Mutating a minibinder against a Xanthocytophaga DUF3846 domain-containing protein

Target, the DUF3846 protein (possibly just one domain of it): MNTIQAIKIDVATQSVYIVDIPEDDTLDSFYKHINCDTVSHFNLDDYHGCYVDDEGLYRDHPGYWSLSGFRQPIAGNGIIAGADPMGNTASAKRNFIDWVKENITFYKECEEEPAITFLS

Starting minibinder, 84 residues: NKLRIFLRFFSISSYFRQLGILKRIYADLYERYQAAIAAPNPDPKEIAKLLRKIKRKARIIDIVIELGELFGENGDSFDFYFYR

The site centred on the target strand from Val39 to Asn43, flanked by acidic loops carrying target Asp37, Asp46, Asp54 and Glu55. The binder's first helix lay along this surface, its second helix offered basic side chains to the acids, and its first strand met target Phe42 and Phe70. All structures and effects on binding were computed, not measured. Each variant was built on the best design so far, called the reference. Target residues are labelled as such, and all others are the binder's.

1. R4V+F6Y+R17E. In the first strand, Arg4 touched target Leu57 and Gln72, and Phe6 touched target Phe42 and Phe70. In the first helix, Arg17 hydrogen-bonded to the target's Asp46 backbone. This variant was predicted to engage the target less strongly than the reference did. The binder shifted, Val4 met target Thr117, and Tyr6 only grazed target Phe70. Glu17 lost the hydrogen bond and put an acid near an acidic loop, one plausible cost among several.

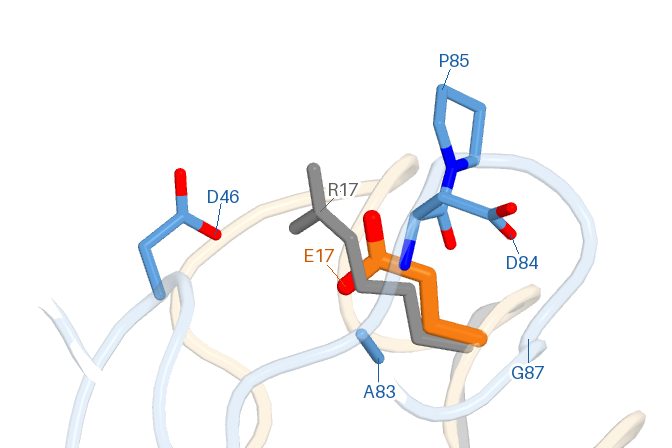
R17E near target Asp46, Ala83 and Pro85, with the old side chain gray, the new one orange and target residues blue. The close-ups each come from a single predicted structure, whose polar contacts are dashed; only those that persist from model to model count as bonds in the text.

2. F6M+S13T. Phe6 lay against the two target phenylalanines, while Ser13, in the first helix, brushed target Asp46. Binding-wise, the prediction was about unchanged, and the reference stayed. Thr13 had no lasting contact, but Met6 kept both aromatic partners despite a shift, suggesting that a flexible hydrophobic chain could stand in for the ring.

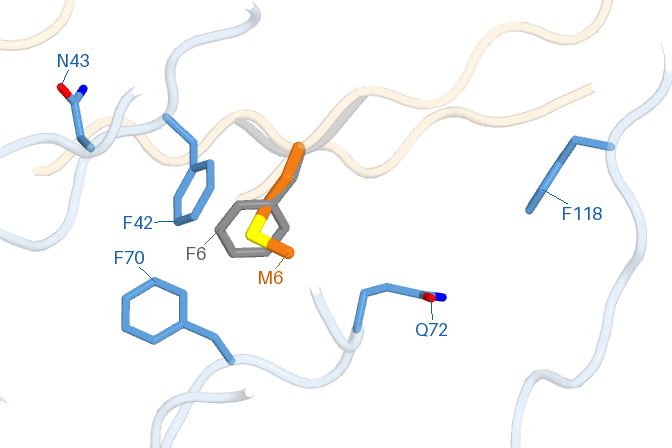
F6M beside target Phe42 and Phe70.

3. N1Q+L22Y+K53Y. Neither terminal Asn1 nor first-helix Leu22 had a steady partner. Lys53, in the second helix, paired with target Asp37 and Glu55 but sat near the like charge of target Arg59. This one was a keeper, predicted to bind better, and became the reference. Gln1 made a backbone hydrogen bond to target Ser120. Tyr22 covered target Ser40 and His41 and bonded to the latter's backbone. Tyr53 rested on target Asp37, Thr38 and Glu55, hydrogen-bonding to the glutamate. Both tyrosines combined packing with a polar contact, which probably suited this surface, though neither was tested alone.

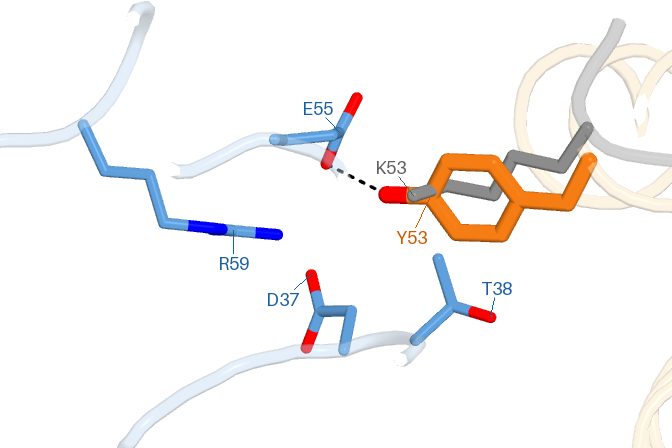
K53Y among target Asp37, Thr38, Glu55 and Arg59.

4. R24K+Y83Q. First-helix Arg24 hydrogen-bonded to target Asn88 and the backbone of target Met86, while second-strand Tyr83 had no stable contact. The model gave essentially unaltered binding, so neither mutation was kept. Lys24 still lay against target Gly87 and bonded to target Asn88, and Gln83 stayed free. Lysine apparently did enough of arginine's job.

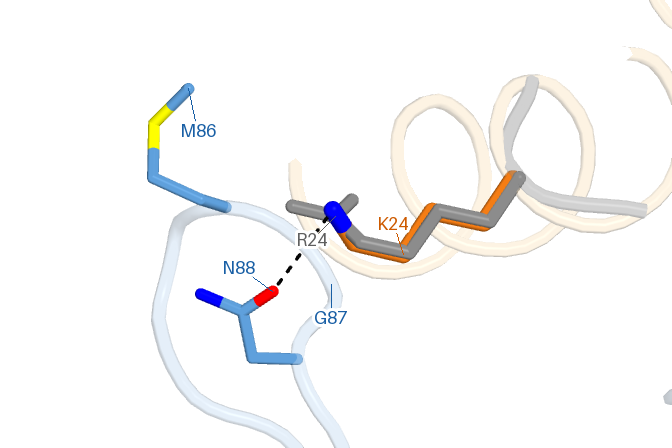
R24K beside target Met86, Gly87 and Asn88.

5. F6T+K57L. Phe6 sat on the target's aromatic pair. Second-helix Lys57 bonded to target Thr38 and the backbone of target Val39, and formed a salt bridge with target Asp54. Relative to the reference, the predicted interaction was weaker. The binder moved, Thr6 met target Thr117 instead, and Leu57 held nothing. Leucine cannot replace an amine's polar bonds, and threonine offers little hydrophobic surface, so either could have contributed.

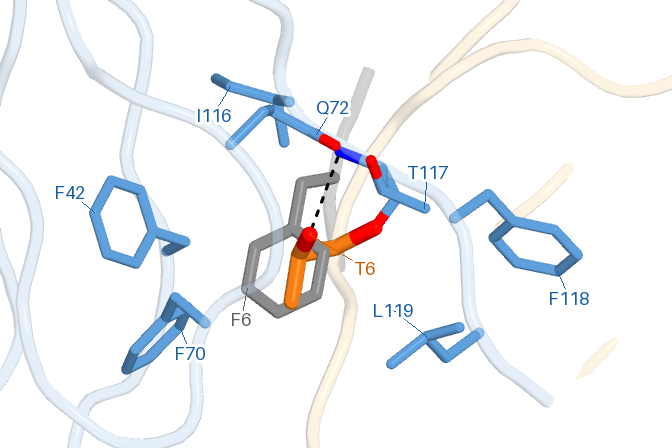
F6T with target Phe42, Phe70 and Thr117.

6. R4V+I25Q. Arg4 now only skimmed target Tyr58 and Thr117, while first-helix Ile25 rested on target Val39. According to the prediction, the binder became worse at holding the target. Val4 made only glancing contacts, and Gln25 still reached target Val39, but in the shifted complex Phe6 and Arg8 lost partners. An amide was probably a poor match for valine, although R4V, present in variant 1 too, could also have been responsible.

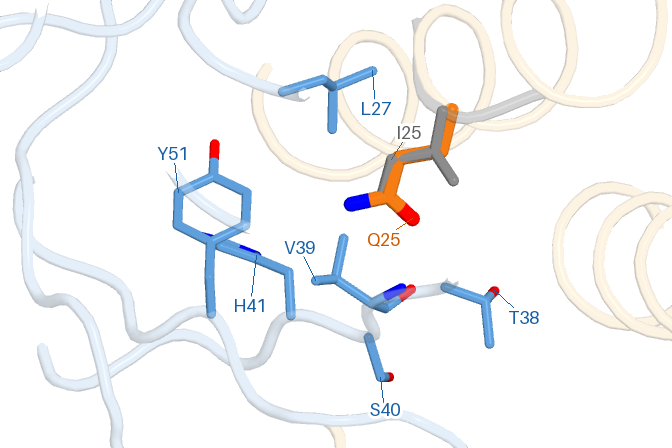
I25Q near target Leu27, Val39 and Tyr51.

7. R4F+F16A. Both old residues were peripheral, with Arg4 grazing target Tyr58 and Thr117 and first-helix Phe16 grazing target Pro85. The variant was predicted to engage the target more strongly than the reference did, and replaced it. Phe4 had no steady contact, and Ala16 remained marginal. Elsewhere, Leu3 gained packing against target Gln72, and Gln18 gained a hydrogen bond to target Asn43. The mutated residues' own contacts did not explain the gain, which may have been indirect.

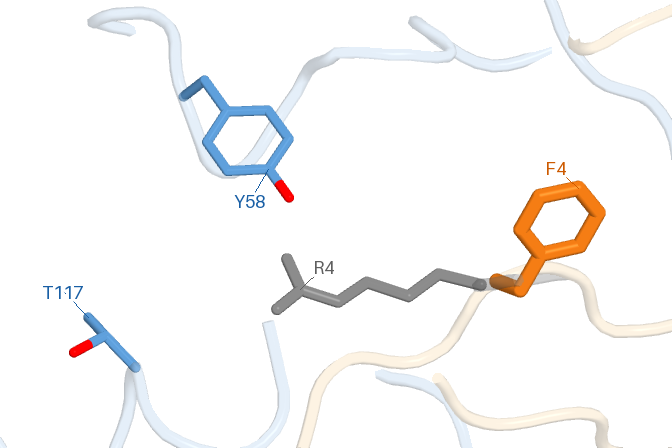
R4F with target Tyr58 and Thr117.

8. F10S+Y22A. Phe10, in the loop after the first strand, spread across target Asn43 to Asp46, and Tyr22 covered target Ser40 and His41. Predicted binding was severely impaired. Ser10 hydrogen-bonded to target Asp46, Ala22 lost contact, and the binder shifted. Removing two broad rings likely cost much more packing than a small polar contact could repay.

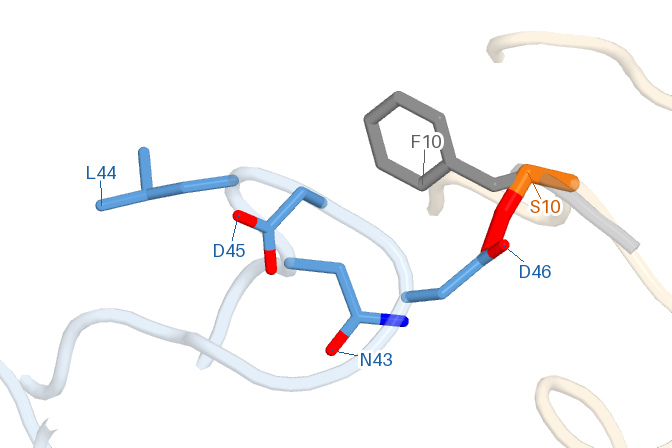
F10S against target Asn43, Leu44, Asp45 and Asp46.

9. R8E+A16M+R32F. First-strand Arg8 bonded to target Asn43 and Gly69 and leaned on target Phe70. Ala16 brushed target Pro85, and first-helix Arg32 bonded to the target's Asp37 backbone. This variant was dropped, with worse predicted binding. Glu8 and Met16 made only faint contacts, while Phe32 found target Tyr31. Phe6 also lost both aromatic partners, suggesting that Arg8 had helped seat the strand.

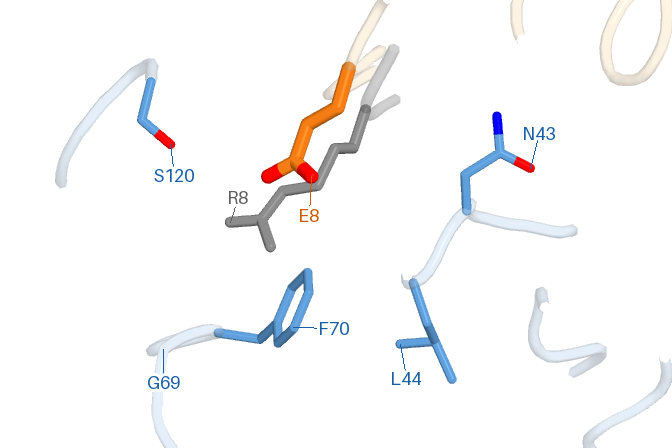
R8E near target Asn43, Gly69 and Phe70.

10. Y53N+R56F. Tyr53 lay across target Asp37, Thr38 and Glu55, and Arg56, a turn further along the helix, formed a salt bridge with target Asp54. The model returned impaired binding. Asn53 held only target Thr38, and Phe56 scarcely reached target Ser40 and Asp54. Less coverage and a missing charge pair probably both mattered on this acidic patch.

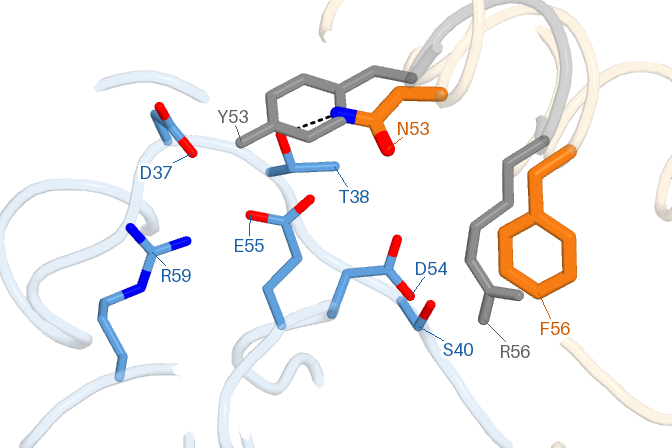
Y53N+R56F facing target Thr38, Asp54 and Glu55.

11. S13R+S14T+E73K. Early in the first helix, both serines brushed target Asp46, and Ser14 also grazed target Asn43. Second-helix Glu73 had no partner. Compared with the reference, the computed interaction was weaker. Thr14 pressed against target Asn43, but neither Arg13 nor Lys73 made a steady contact. The binder shifted, parting Tyr22 from target Ser40 and breaking Lys57's bond to target Thr38, which may explain the loss.

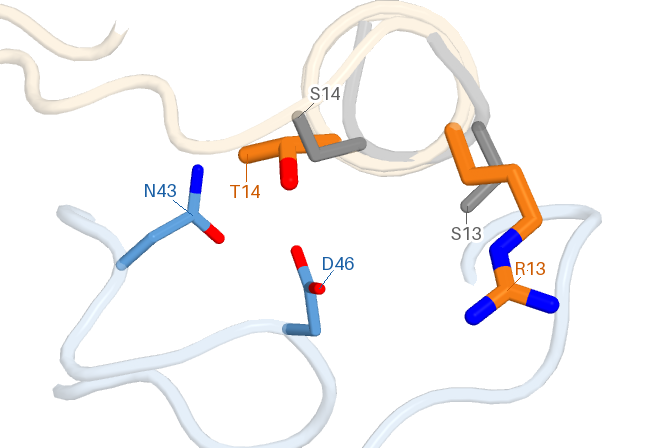
S13R+S14T beside target Asn43 and Asp46.

12. E31A+R32K. Glu31, in the first helix, had no steady contact, while Arg32 bonded to the target's Asp37 backbone. The prediction left the binder about as good at holding the target as before, and the reference stayed. Ala31 remained free, and Lys32 formed a salt bridge with target Asp28, apparently an even trade of polar contacts.

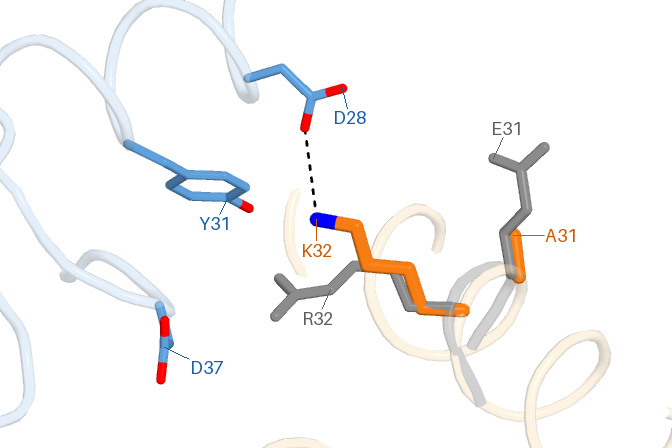
E31A+R32K near target Asp28, Tyr31 and Asp37.

13. L3S+S14T+R17V. First-strand Leu3 touched target Gln72, and Ser14 skimmed target Asn43 and Asp46. Arg17 held that aspartate through both a salt bridge and a bond to its backbone. The modelled variant engaged the target less strongly than the reference did. Ser3 made only slight contacts, Thr14 met target Asp46, and Val17 met target Pro85. Ser11 also lost its bond to target Asp46, so a poorer polar grip on that loop was a likely cause.

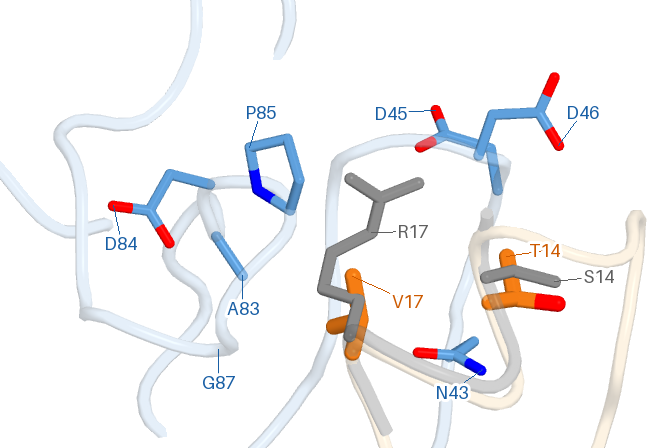
S14T+R17V with target Asn43, Asp46 and Pro85.

14. R8S+K49Q+Y81D. Arg8 contacted target Asn43, Gly69 and Phe70, second-helix Lys49 paired with target Asp37, and second-strand Tyr81 rested on target Arg71. In terms of predicted binding, the variant was impaired. The binder moved, Ser8 and Asp81 had no lasting partners, and Gln49 merely brushed target Glu55. Any of these losses could have mattered, though Phe6 leaving target Phe42 echoed variant 9.

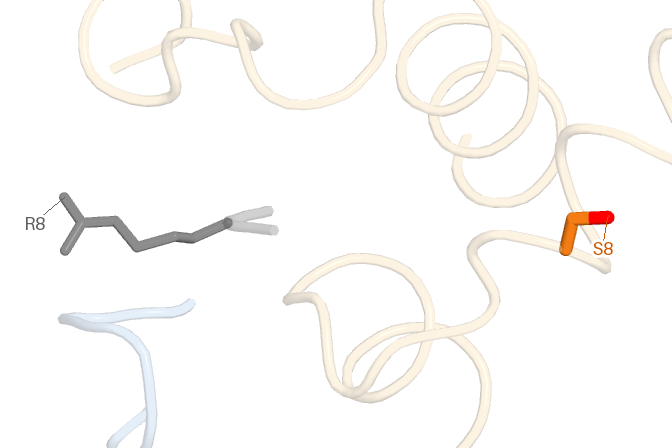
R8S, with the old binder laid onto the new pose and no target residue close enough to draw.

15. L29R+K49R. First-helix Leu29 grazed target Thr38, and Lys49 paired with target Asp37. The variant was discarded, as it was predicted to bind worse. Arg49 kept the salt bridge, and Arg29 bonded to target Tyr31 and the target's Asp37 backbone. However, Arg32 lost its bond to that same backbone, and Gln18 let go of target Asn43. Arg29 may have displaced its neighbour, but the contacts gave no clear explanation.

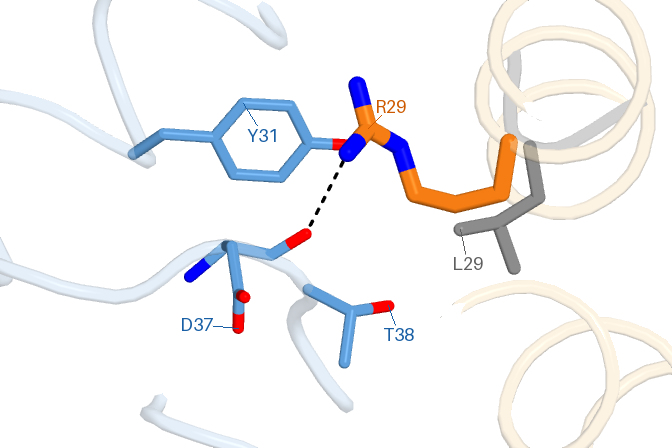
L29R beside target Tyr31, Asp37 and Thr38.

16. I37L+Y53D. Ile37, in the first helix, had no steady contact, whereas Tyr53 covered target Asp37, Thr38 and Glu55. The model's output was impaired binding. Leu37 stayed free, and Asp53 sat close to target Asp54 and Glu55. Charge repulsion, together with loss of the ring, was the likeliest reason.

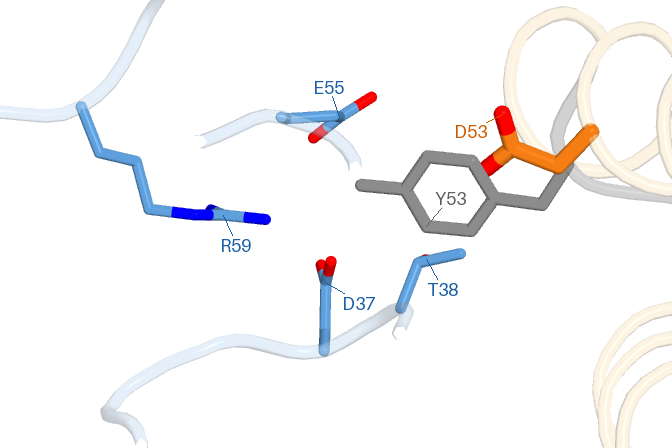
Y53D among target Asp37, Thr38, Glu55 and Arg59.

17. S14T+Y22L+K57I. Ser14 lightly touched target Asn43 and Asp46, Tyr22 held target Ser40 and His41, and Lys57 linked target Thr38, Val39 and Asp54. Relative to the reference, the predicted interaction was far weaker. Thr14 remained marginal, and neither Leu22 nor Ile57 kept a steady contact as the binder moved. Together with variants 5 and 8, this suggested that the target's central strand favored side chains able to hydrogen-bond to its backbone.

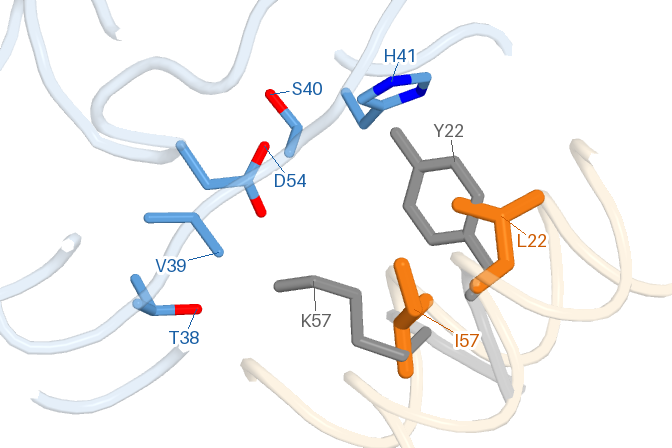
Y22L+K57I along target Thr38 to His41, with target Asp54.

18. F9I+R17I+R24K. First-strand Phe9 skimmed target Asn43, Arg17 gripped target Asp46, and Arg24 bonded to target Asn88. According to the prediction, these mutations made the binder worse at holding the target. Ile9 stayed peripheral and Lys24 kept its bond, but Ile17 made only glancing contacts. Since R24K was tolerated in variant 4, losing Arg17 was the leading suspect, though F9I could not be excluded.

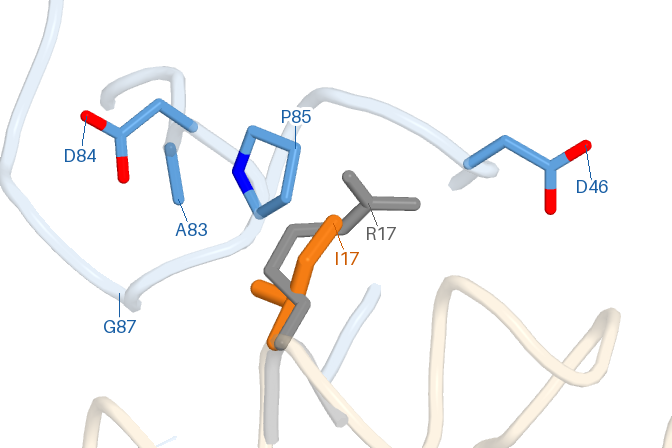
R17I near target Asp46, Ala83 and Pro85.

19. Q18H+I25L. In the first helix, Gln18 hydrogen-bonded to target His41 and Asn43, and Ile25 sat on target Val39. The variant was predicted to engage the target far less strongly than the reference did. His18 held only target His41, while Leu25 touched target Leu27 and Val39. Tyr22 lost target Ser40, and Leu3 lost target Gln72. A rigid ring may have fitted less well than a flexible amide, but these modest changes did not explain so large a drop.

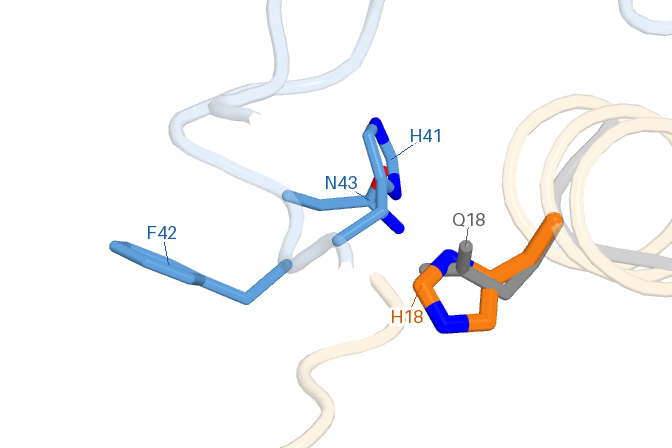
Q18H beside target His41, Phe42 and Asn43.

The best design was variant 7, carrying N1Q+R4F+F16A+L22Y+K53Y. It was predicted to bind far better than the start, with a confidently modelled interface.

Final sequence: QKLFIFLRFFSISSYARQLGIYKRIYADLYERYQAAIAAPNPDPKEIAKLLRYIKRKARIIDIVIELGELFGENGDSFDFYFYR

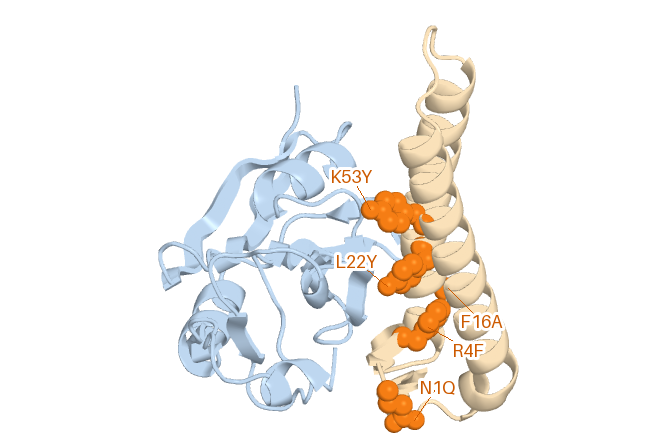
The final complex, with the target pale blue, the binder pale orange and side chains that differ from the start as orange spheres.

The predictions favor a binder that combines packing with hydrogen bonds along the target's Val39 to Asn43 strand. That means tyrosine at binder position 22 and lysine at 57, supported by Gln18 and Ile25. Ile21 also sat there, against target His41 and Tyr51, but was never varied. Around target Asp46, they favor an aromatic ring at binder position 10 and arginine at 17. At target Asp37, Asp54 and Glu55, they favor Tyr53 flanked by basic residues at 49 and 56. Target Phe42 and Phe70 appear to suit phenylalanine or methionine at binder position 6, with Arg8 nearby. Lysine or arginine seems acceptable at binder positions 24 and 32.

The predictions disfavor acids at binder positions 8, 17 and 53, small replacements for the interface rings, and aliphatic side chains at 17, 22 and 57, where hydrogen bonds reached the target's backbone. Extra positive charge was not enough to improve predicted binding, despite the acidic site. Because every variant combined mutations, these preferences for individual positions remain inferences.